Engineer: The target is a YD repeat-containing protein from Rhodobacterales: MSNIWTCDGDAAGEQWMGLFNAAGISRVRKVDREFQWLETILMNPVRTERMIVPAPDPENITELLETGADTYDFTIEQPDGSFERYVGYDRLTGDTTVIDDVVLDNTAYAYDVVNEAGEIVRSREGRQFISRDLRIFLFGESWDKSTPENVFSALPVEFLELGEVGFFPNQPLYDCGATMSSYEVSQ

The starting nanobody is: QLQLVESGGGLVQAGGSLRLSCTASGFTMFMGWFRQGPGKEREFVASIFRVEGSTNYADSVKGRFTISRDNAKNTLYLQMNSLKSEDTAVYYCAATTSPKGLSATGPDDFDYWGKGTRVTVSS

Computed backbone of the complex, before any changes:
């Protein structure tokens, strides 16, 4: 279960994304208009990850949508003060998917996470969706590059707005308004 | 400020082998080799992407040359086998840190260049 909201004090195009599990909210991430991971708050216990700004090659939805591909290279400071570097790409597949009357562009991605010693600690591949209107990525499928048969899936099946039955209005931040809930089928 | 330093050039007989190296002073997304032979324009030889290790080769070197990289050492390699006289050139290391696409095969795709290392293939 995911929620998306905006807050009055944030810069234009900034959005918050919340991931919920059976114990409540597990993660909150602030993204900008280009979907850079500005700040991530992990729950149970509360821990903060922060993107190092400026990135050498930040995530760039504008470039992805205009050219069909976007490479990225950015570093996240972990709660313990160590750094992980995300190096990868997104591309449009050329396909679209309609979920709950919402038209989404299909994307494919791959990235490596590199530690301070220059070692790859994990490599992910997968598929996502992008909403042009909301300028967000939506969950799809992912797998470790070395074990592609072990697919994690969180495919969107329904989108809800304020006032609809099943809308999940929870938001952890003051002066914010939820704009969308997303229900997924996990495997 | 990224610096690229080539090594391993020299004189080799036709049919022989040579290994070129290029050390980068920092992180790179794409690295590649270009060459310029006598009286010729600079031409693409091979490139390698940091992500997935994806490679591209010029048709003239496919099956004879192998590009590889050691990301921990920021080092690029070109293993050249079955060398021919037309492989005689100055070989240039090239790199980019912020590529504009998923393939880098043209000189405009690379922002940083080494000074080159000479390879002479004698018959």

Analyst: Every structure and binding outcome here is a computer prediction, not a measurement.

Engineer: Would ordering p.Phe49Asp/p.Arg50Thr give me a better binder than I have now?

Analyst: The starting binder has no reliable pose, so its residues have no known partners. No, this is predicted to be a worse binder. Its pose is also uncertain, and the start remains the incumbent, the design to beat.

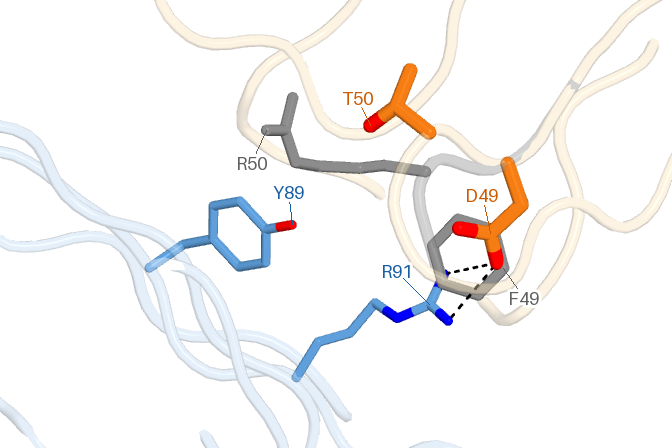
The p.Phe49Asp/p.Arg50Thr replacements near target Tyr89 and Arg91, with the old binder overlaid on the new pose, old side chains gray, new ones orange and target residues blue. Only one of the repeated predictions is pictured each time, with dashes for its possible hydrogen bonds; the discussion ignores those that don't recur across predictions.

Engineer: What would you expect from p.Phe49Asn/p.Val51Phe/p.Glu52Gly?

Analyst: Expect weaker binding, likely. One aromatic ring goes and another arrives, but without a dependable pose the cause is unclear.

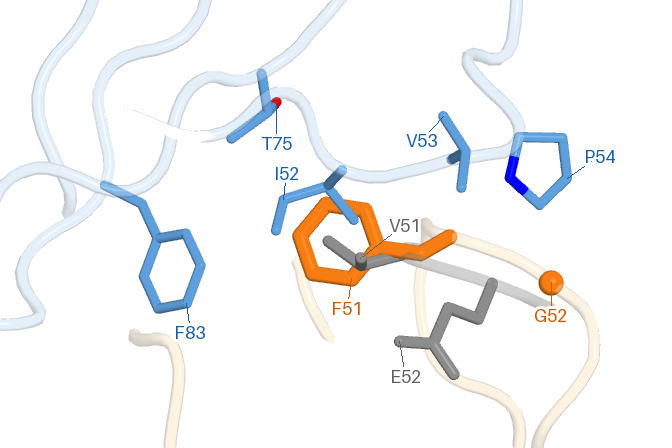
Overlay of p.Val51Phe/p.Glu52Gly with target Ile52, Val53, Pro54, Thr75 and Phe83.

Engineer: How does p.Ser98Arg/p.Pro99Asn alter the way the binder recognises the target?

Analyst: Predicted recognition worsens. The pair adds positive charge and removes proline's backbone constraint, and this round cannot separate those effects. The pose stays unresolved.

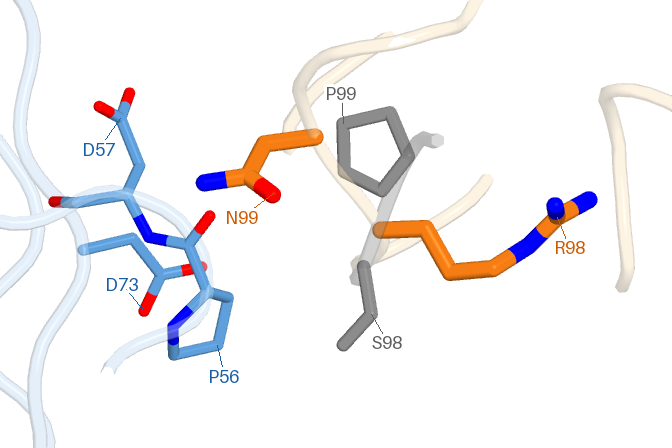
Overlay of p.Ser98Arg/p.Pro99Asn with target Pro56, Asp57 and Asp73.

Engineer: Would you expect p.Met29Leu/p.Val51Thr/p.Ser98Ile to help the binder engage?

Analyst: No, it is expected to hinder engagement. No trustworthy contacts explain why.

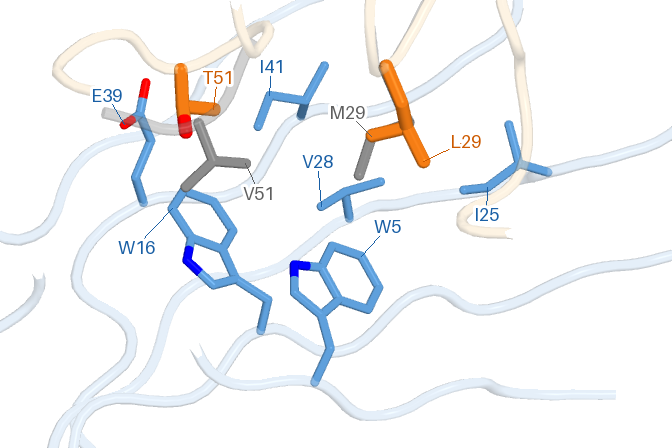
Overlay of p.Met29Leu/p.Val51Thr with target residues including Trp5, Trp16 and Ile25.

Engineer: Would p.Glu52Met alone give me a better binder?

Analyst: No, a worse one is predicted. Trading an acid for a flexible hydrophobic side chain leaves the placement uncertain.

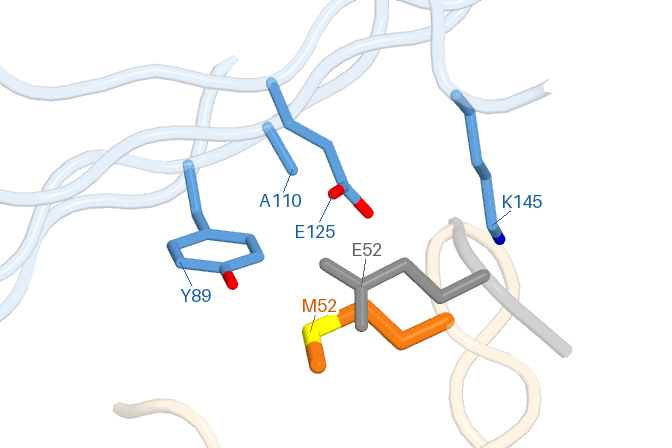
The p.Glu52Met replacement with target Tyr89, Ala110, Glu125 and Lys145.

Engineer: What if p.Phe49Leu were tested against the target?

Analyst: Expect weaker binding, probably. Leucine keeps the hydrophobic character, so the ring's size or shape may matter, though no reliable pose supports that.

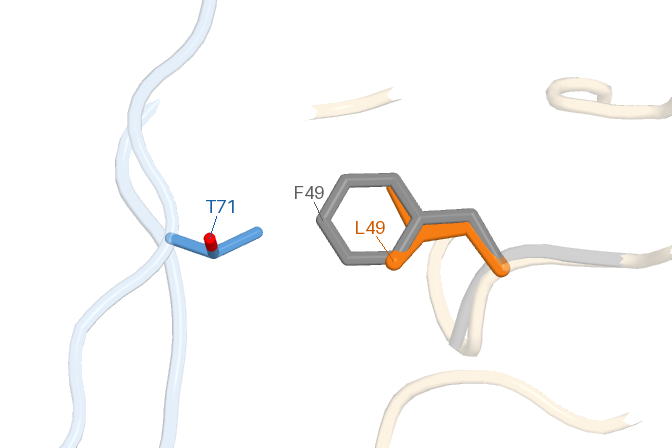
Overlay of p.Phe49Leu with target Thr71.

Engineer: How does p.Glu52Ser affect recognition?

Analyst: Modelled recognition worsens, again without a settled pose. Both serine and methionine fall short, so removing this charge seems insufficient by itself.

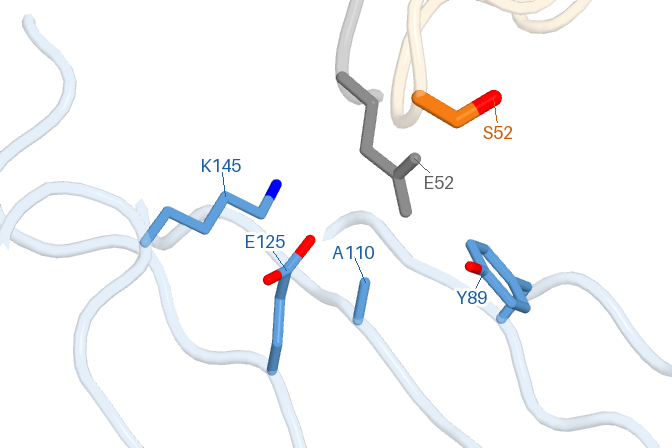
The p.Glu52Ser replacement with target Tyr89, Ala110, Glu125 and Lys145.

Engineer: Should p.Glu52Phe/p.Ser98Asp help engagement?

Analyst: No, it is predicted to hinder it. The placement is too doubtful to suggest a reason, and the start is still the incumbent.

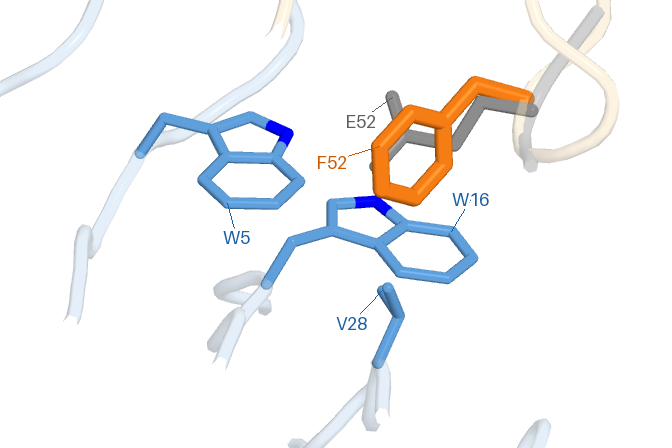
Overlay of p.Glu52Phe with target Trp5, Trp16 and Val28.

Engineer: Would ordering p.Ser98Arg alone give me a better binder?

Analyst: Yes, a far better one is predicted, and it becomes the incumbent. The binder now has a credible pose, with Arg98 hydrogen bonding to the backbone of target Pro56 and resting against Asp57. Its long, positive side chain plausibly suits that acidic loop residue. The earlier pair differs only by p.Pro99Asn, which apparently cancels the benefit.

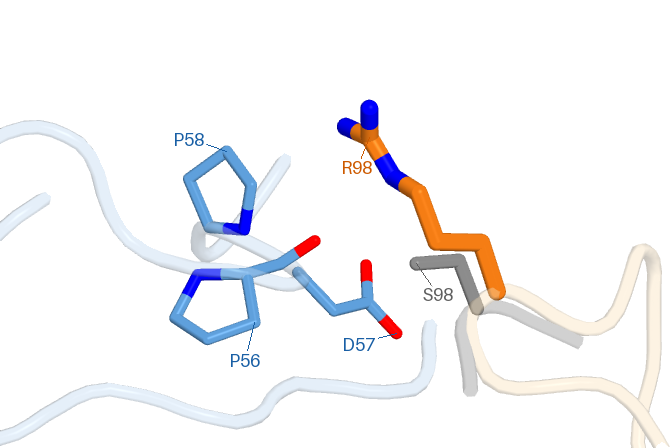
The p.Ser98Arg replacement with target Pro56, Asp57 and Pro58.

Engineer: What would you expect from adding p.Arg50Tyr/p.Pro99Ala?

Analyst: Binder Arg50 only grazes target Val87, while Pro99 sits against target Thr71. Expect weaker binding, likely. The new Tyr50 does lie against Val87, but Ala99 merely brushes target Glu63 and Thr71. Losing proline's contact and rigidity may outweigh the added packing, which would fit the asparagine result, although neither replacement is isolated here.

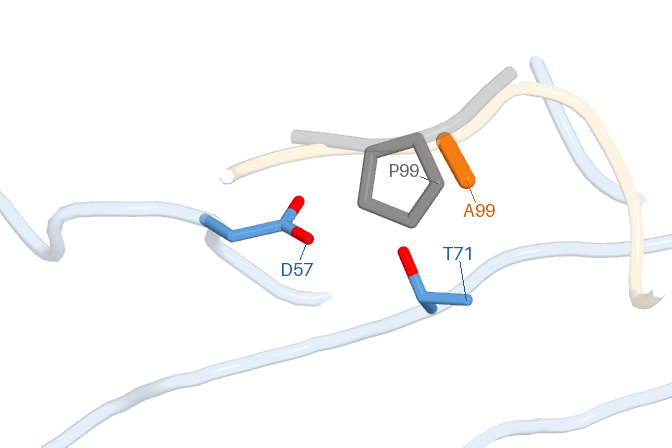
The p.Pro99Ala replacement with target Asp57 and Thr71.

Engineer: How does p.Met29Ala/p.Val51Leu/p.Glu52Met alter recognition?

Analyst: Binder Met29 touches target Thr71 and Val87, and Val51 covers target Val87, Gly88, Tyr89 and Ala110. Binder Glu52 touches those last two and hydrogen bonds to Tyr89, but lies near the target's similarly charged Glu125. Predicted recognition improves greatly, and all three replacements join the incumbent.

The pose shifts. Leu51 spans target Gly88, Tyr89, Ala110, Tyr111 and Asp112, with a backbone hydrogen bond to Lys145. Met52 leans on Tyr89, and Ala29 hardly reaches Val87. Binder Arg50 gains a salt bridge to target Asp112, binder Phe27 moves from target Arg85 to Asp112 and Ile120, and Arg98 leaves target Asp57.

Leucine's longer reach across the strands and relief of charge repulsion may both contribute. None earns sole credit, and Met52 alone is unfavorable in the starting design.

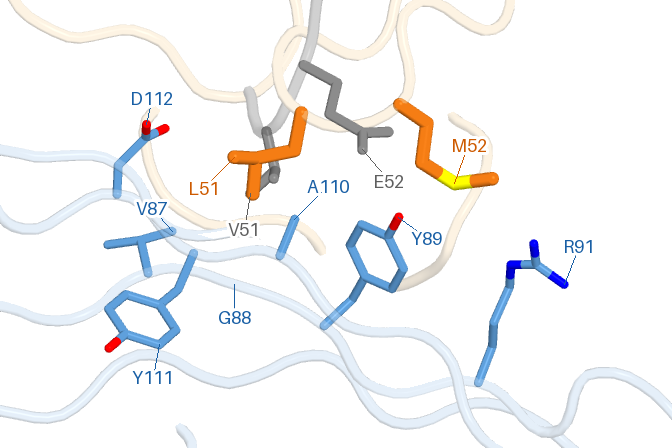
The p.Val51Leu/p.Glu52Met replacements with target residues including Tyr89, Ala110, Tyr111 and Asp112.

Engineer: Would you expect p.Phe27Tyr/p.Arg98Ser to help engagement?

Analyst: Binder Phe27 contacts target Val87, Asp112, Val114 and Ile120, and shares a backbone-to-backbone hydrogen bond with Gly118. Binder Arg98 now touches target Pro56 and forms a salt bridge with Asp73, but sits near the target's positive Arg85. Yes, the pair is predicted to help, and both are carried forward.

Tyr27 keeps the ring's four neighbours and hydrogen bonds to Asp112, while the Gly118 bond goes. Ser98 touches and hydrogen bonds to Asp73. Binder Arg50 gains a backbone hydrogen bond to target Lys145, Leu51 reaches target Val87, and binder Thr97 loses one hydrogen bond to Arg85. The tyrosine hydroxyl may suit the acid beside this hydrophobic patch. Arginine, helpful earlier, may be dispensable in the shifted pose, where serine reaches Asp73 without repelling Arg85.

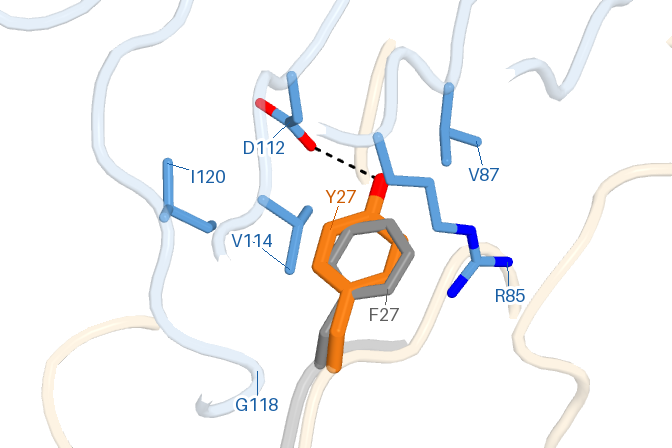
The p.Phe27Tyr replacement with target residues including Val87, Asp112, Val114 and Ile120.

Engineer: Would ordering p.Leu51Phe improve on the incumbent?

Analyst: Binder Leu51 lies across target Val87, Gly88, Tyr89, Tyr111 and Asp112, with its backbone bond to Lys145. No, the prediction is a worse binder. Phe51 keeps that packing and adds target Ala110, but backbone hydrogen bonds disappear from binder positions 50 and 51 to Lys145, and from Pro99 to target Thr71. Binder Phe49 also moves from Tyr89 to Thr71. The ring is probably bulky enough to unseat its neighbours.

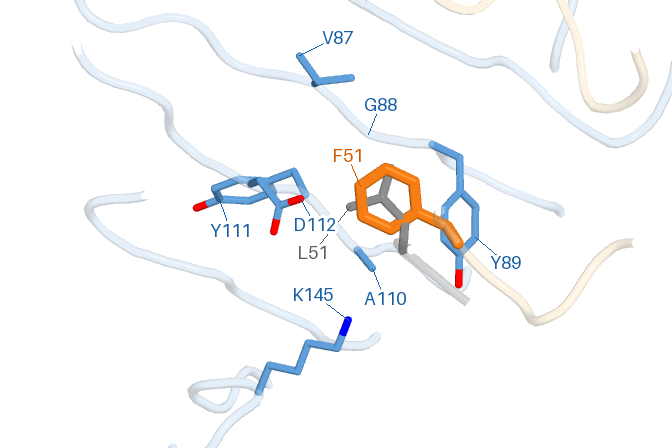
The p.Leu51Phe replacement with target residues including Val87, Tyr89, Ala110 and Lys145.

Engineer: What would you expect if p.Tyr27Phe/p.Leu51Ile/p.Met52Asp were applied?

Analyst: Binder Tyr27 hydrogen bonds to target Asp112, Leu51 spans the strands, and Met52 rests on target Tyr89. Expect weaker binding, likely. Phe27 keeps the packing but lacks the hydroxyl for that bond. Ile51 exchanges target Gly88 and Tyr111 for Ala110 and keeps its backbone bond to target Lys145, while binder Arg50 loses its own. Asp52 still touches Tyr89, though an acid may suit that ring less well. Any of these could contribute.

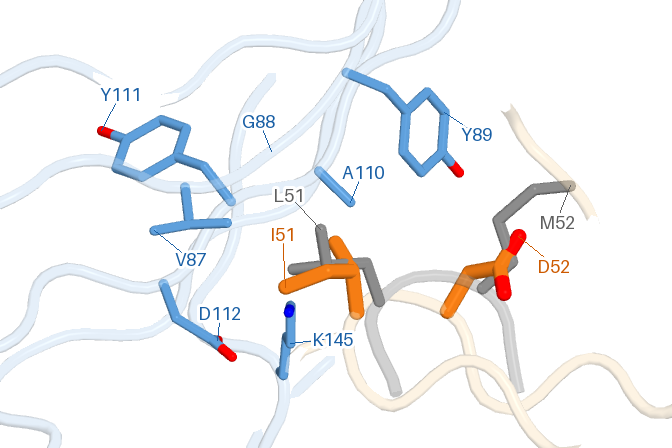
The p.Leu51Ile/p.Met52Asp replacements with target residues including Tyr89, Ala110, Asp112 and Lys145.

Engineer: How does p.Arg50Asn/p.Ser98Pro change recognition?

Analyst: Binder Arg50 pairs with target Asp112, touches Ile120 and has the backbone bond to Lys145, while Ser98 hydrogen bonds to target Asp73. Predicted recognition worsens sharply. Asn50 manages only a hydrogen bond to Asp112. Pro98 touches target Pro56, Asp57 and Asp73 without hydrogen bonding, and binder Thr97 loses its backbone bond to target Arg85. The new packing apparently cannot make up for the lost polar interactions.

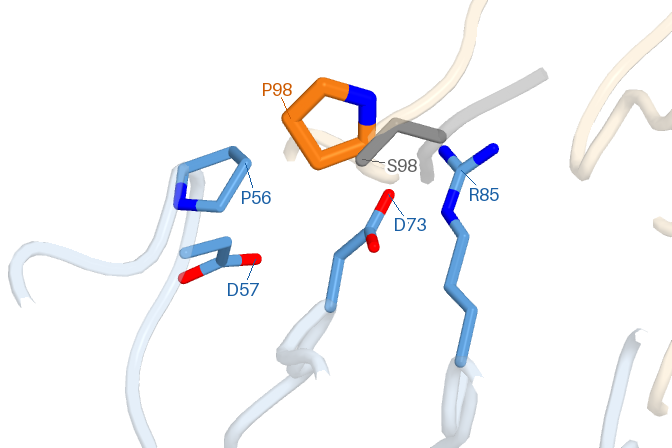
The p.Ser98Pro replacement with target Pro56, Asp57, Asp73 and Arg85.

Engineer: Would p.Leu51Pro/p.Thr97Arg/p.Ser98Asn help the binder engage?

Analyst: Binder Leu51 covers the strands around target Tyr89, while Thr97 and Ser98 bond to target Arg85 and Asp73 respectively. No, it is predicted to hinder engagement severely, and no dependable pose remains. Proline may distort the binder's loop, and Arg97 might repel Arg85, but there are no contacts to confirm either idea.

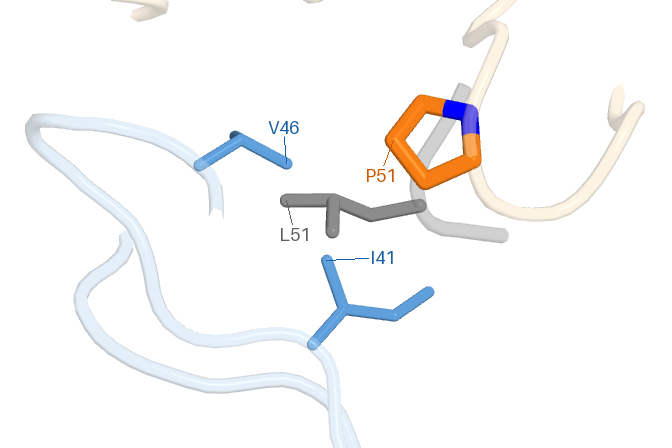
Overlay of p.Leu51Pro with target Ile41 and Val46.

Engineer: Which design ranks highest overall?

Analyst: The incumbent, carrying p.Phe27Tyr/p.Met29Ala/p.Val51Leu/p.Glu52Met, with position 98 back at serine. It is predicted to bind far better than the start, through a confidently modelled interface.

Its sequence is: QLQLVESGGGLVQAGGSLRLSCTASGYTAFMGWFRQGPGKEREFVASIFRLMGSTNYADSVKGRFTISRDNAKNTLYLQMNSLKSEDTAVYYCAATTSPKGLSATGPDDFDYWGKGTRVTVSS

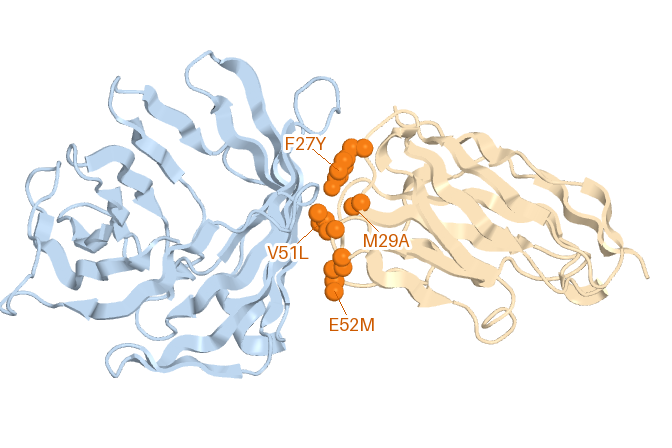
The final complex, with the target pale blue, the binder pale orange and side chains that differ from the start as orange spheres.

Engineer: What does this target want from a binder?

Analyst: The predictions favor hydrophobic cover over the target's strands around Val87 and Tyr89, with polar partners for its Asp112 and Asp73. On the binder, that means a medium-sized leucine at 51, an uncharged methionine at 52 and a ring at 49, all meeting Tyr89. Binder Tyr27 and Arg50 offer Asp112 a hydroxyl and a positive charge, and both touch target Ile120.

Binder Thr97 and Pro99 make backbone bonds to target Arg85 and Thr71, small polar Ser98 serves Asp73, and binder Leu102 covers target Ala69, Tyr89 and Arg91. Several of these preferences come from combined replacements, and the choice at 98 seems to depend on the pose.

The clearest things to avoid are phenylalanine at 51 and losing proline at 99. Combined rounds also argue against proline at 51 or 98, an acid at 52 in this pose, and giving up arginine at 50. Added packing is not favored when it costs the hydrogen bonds around it.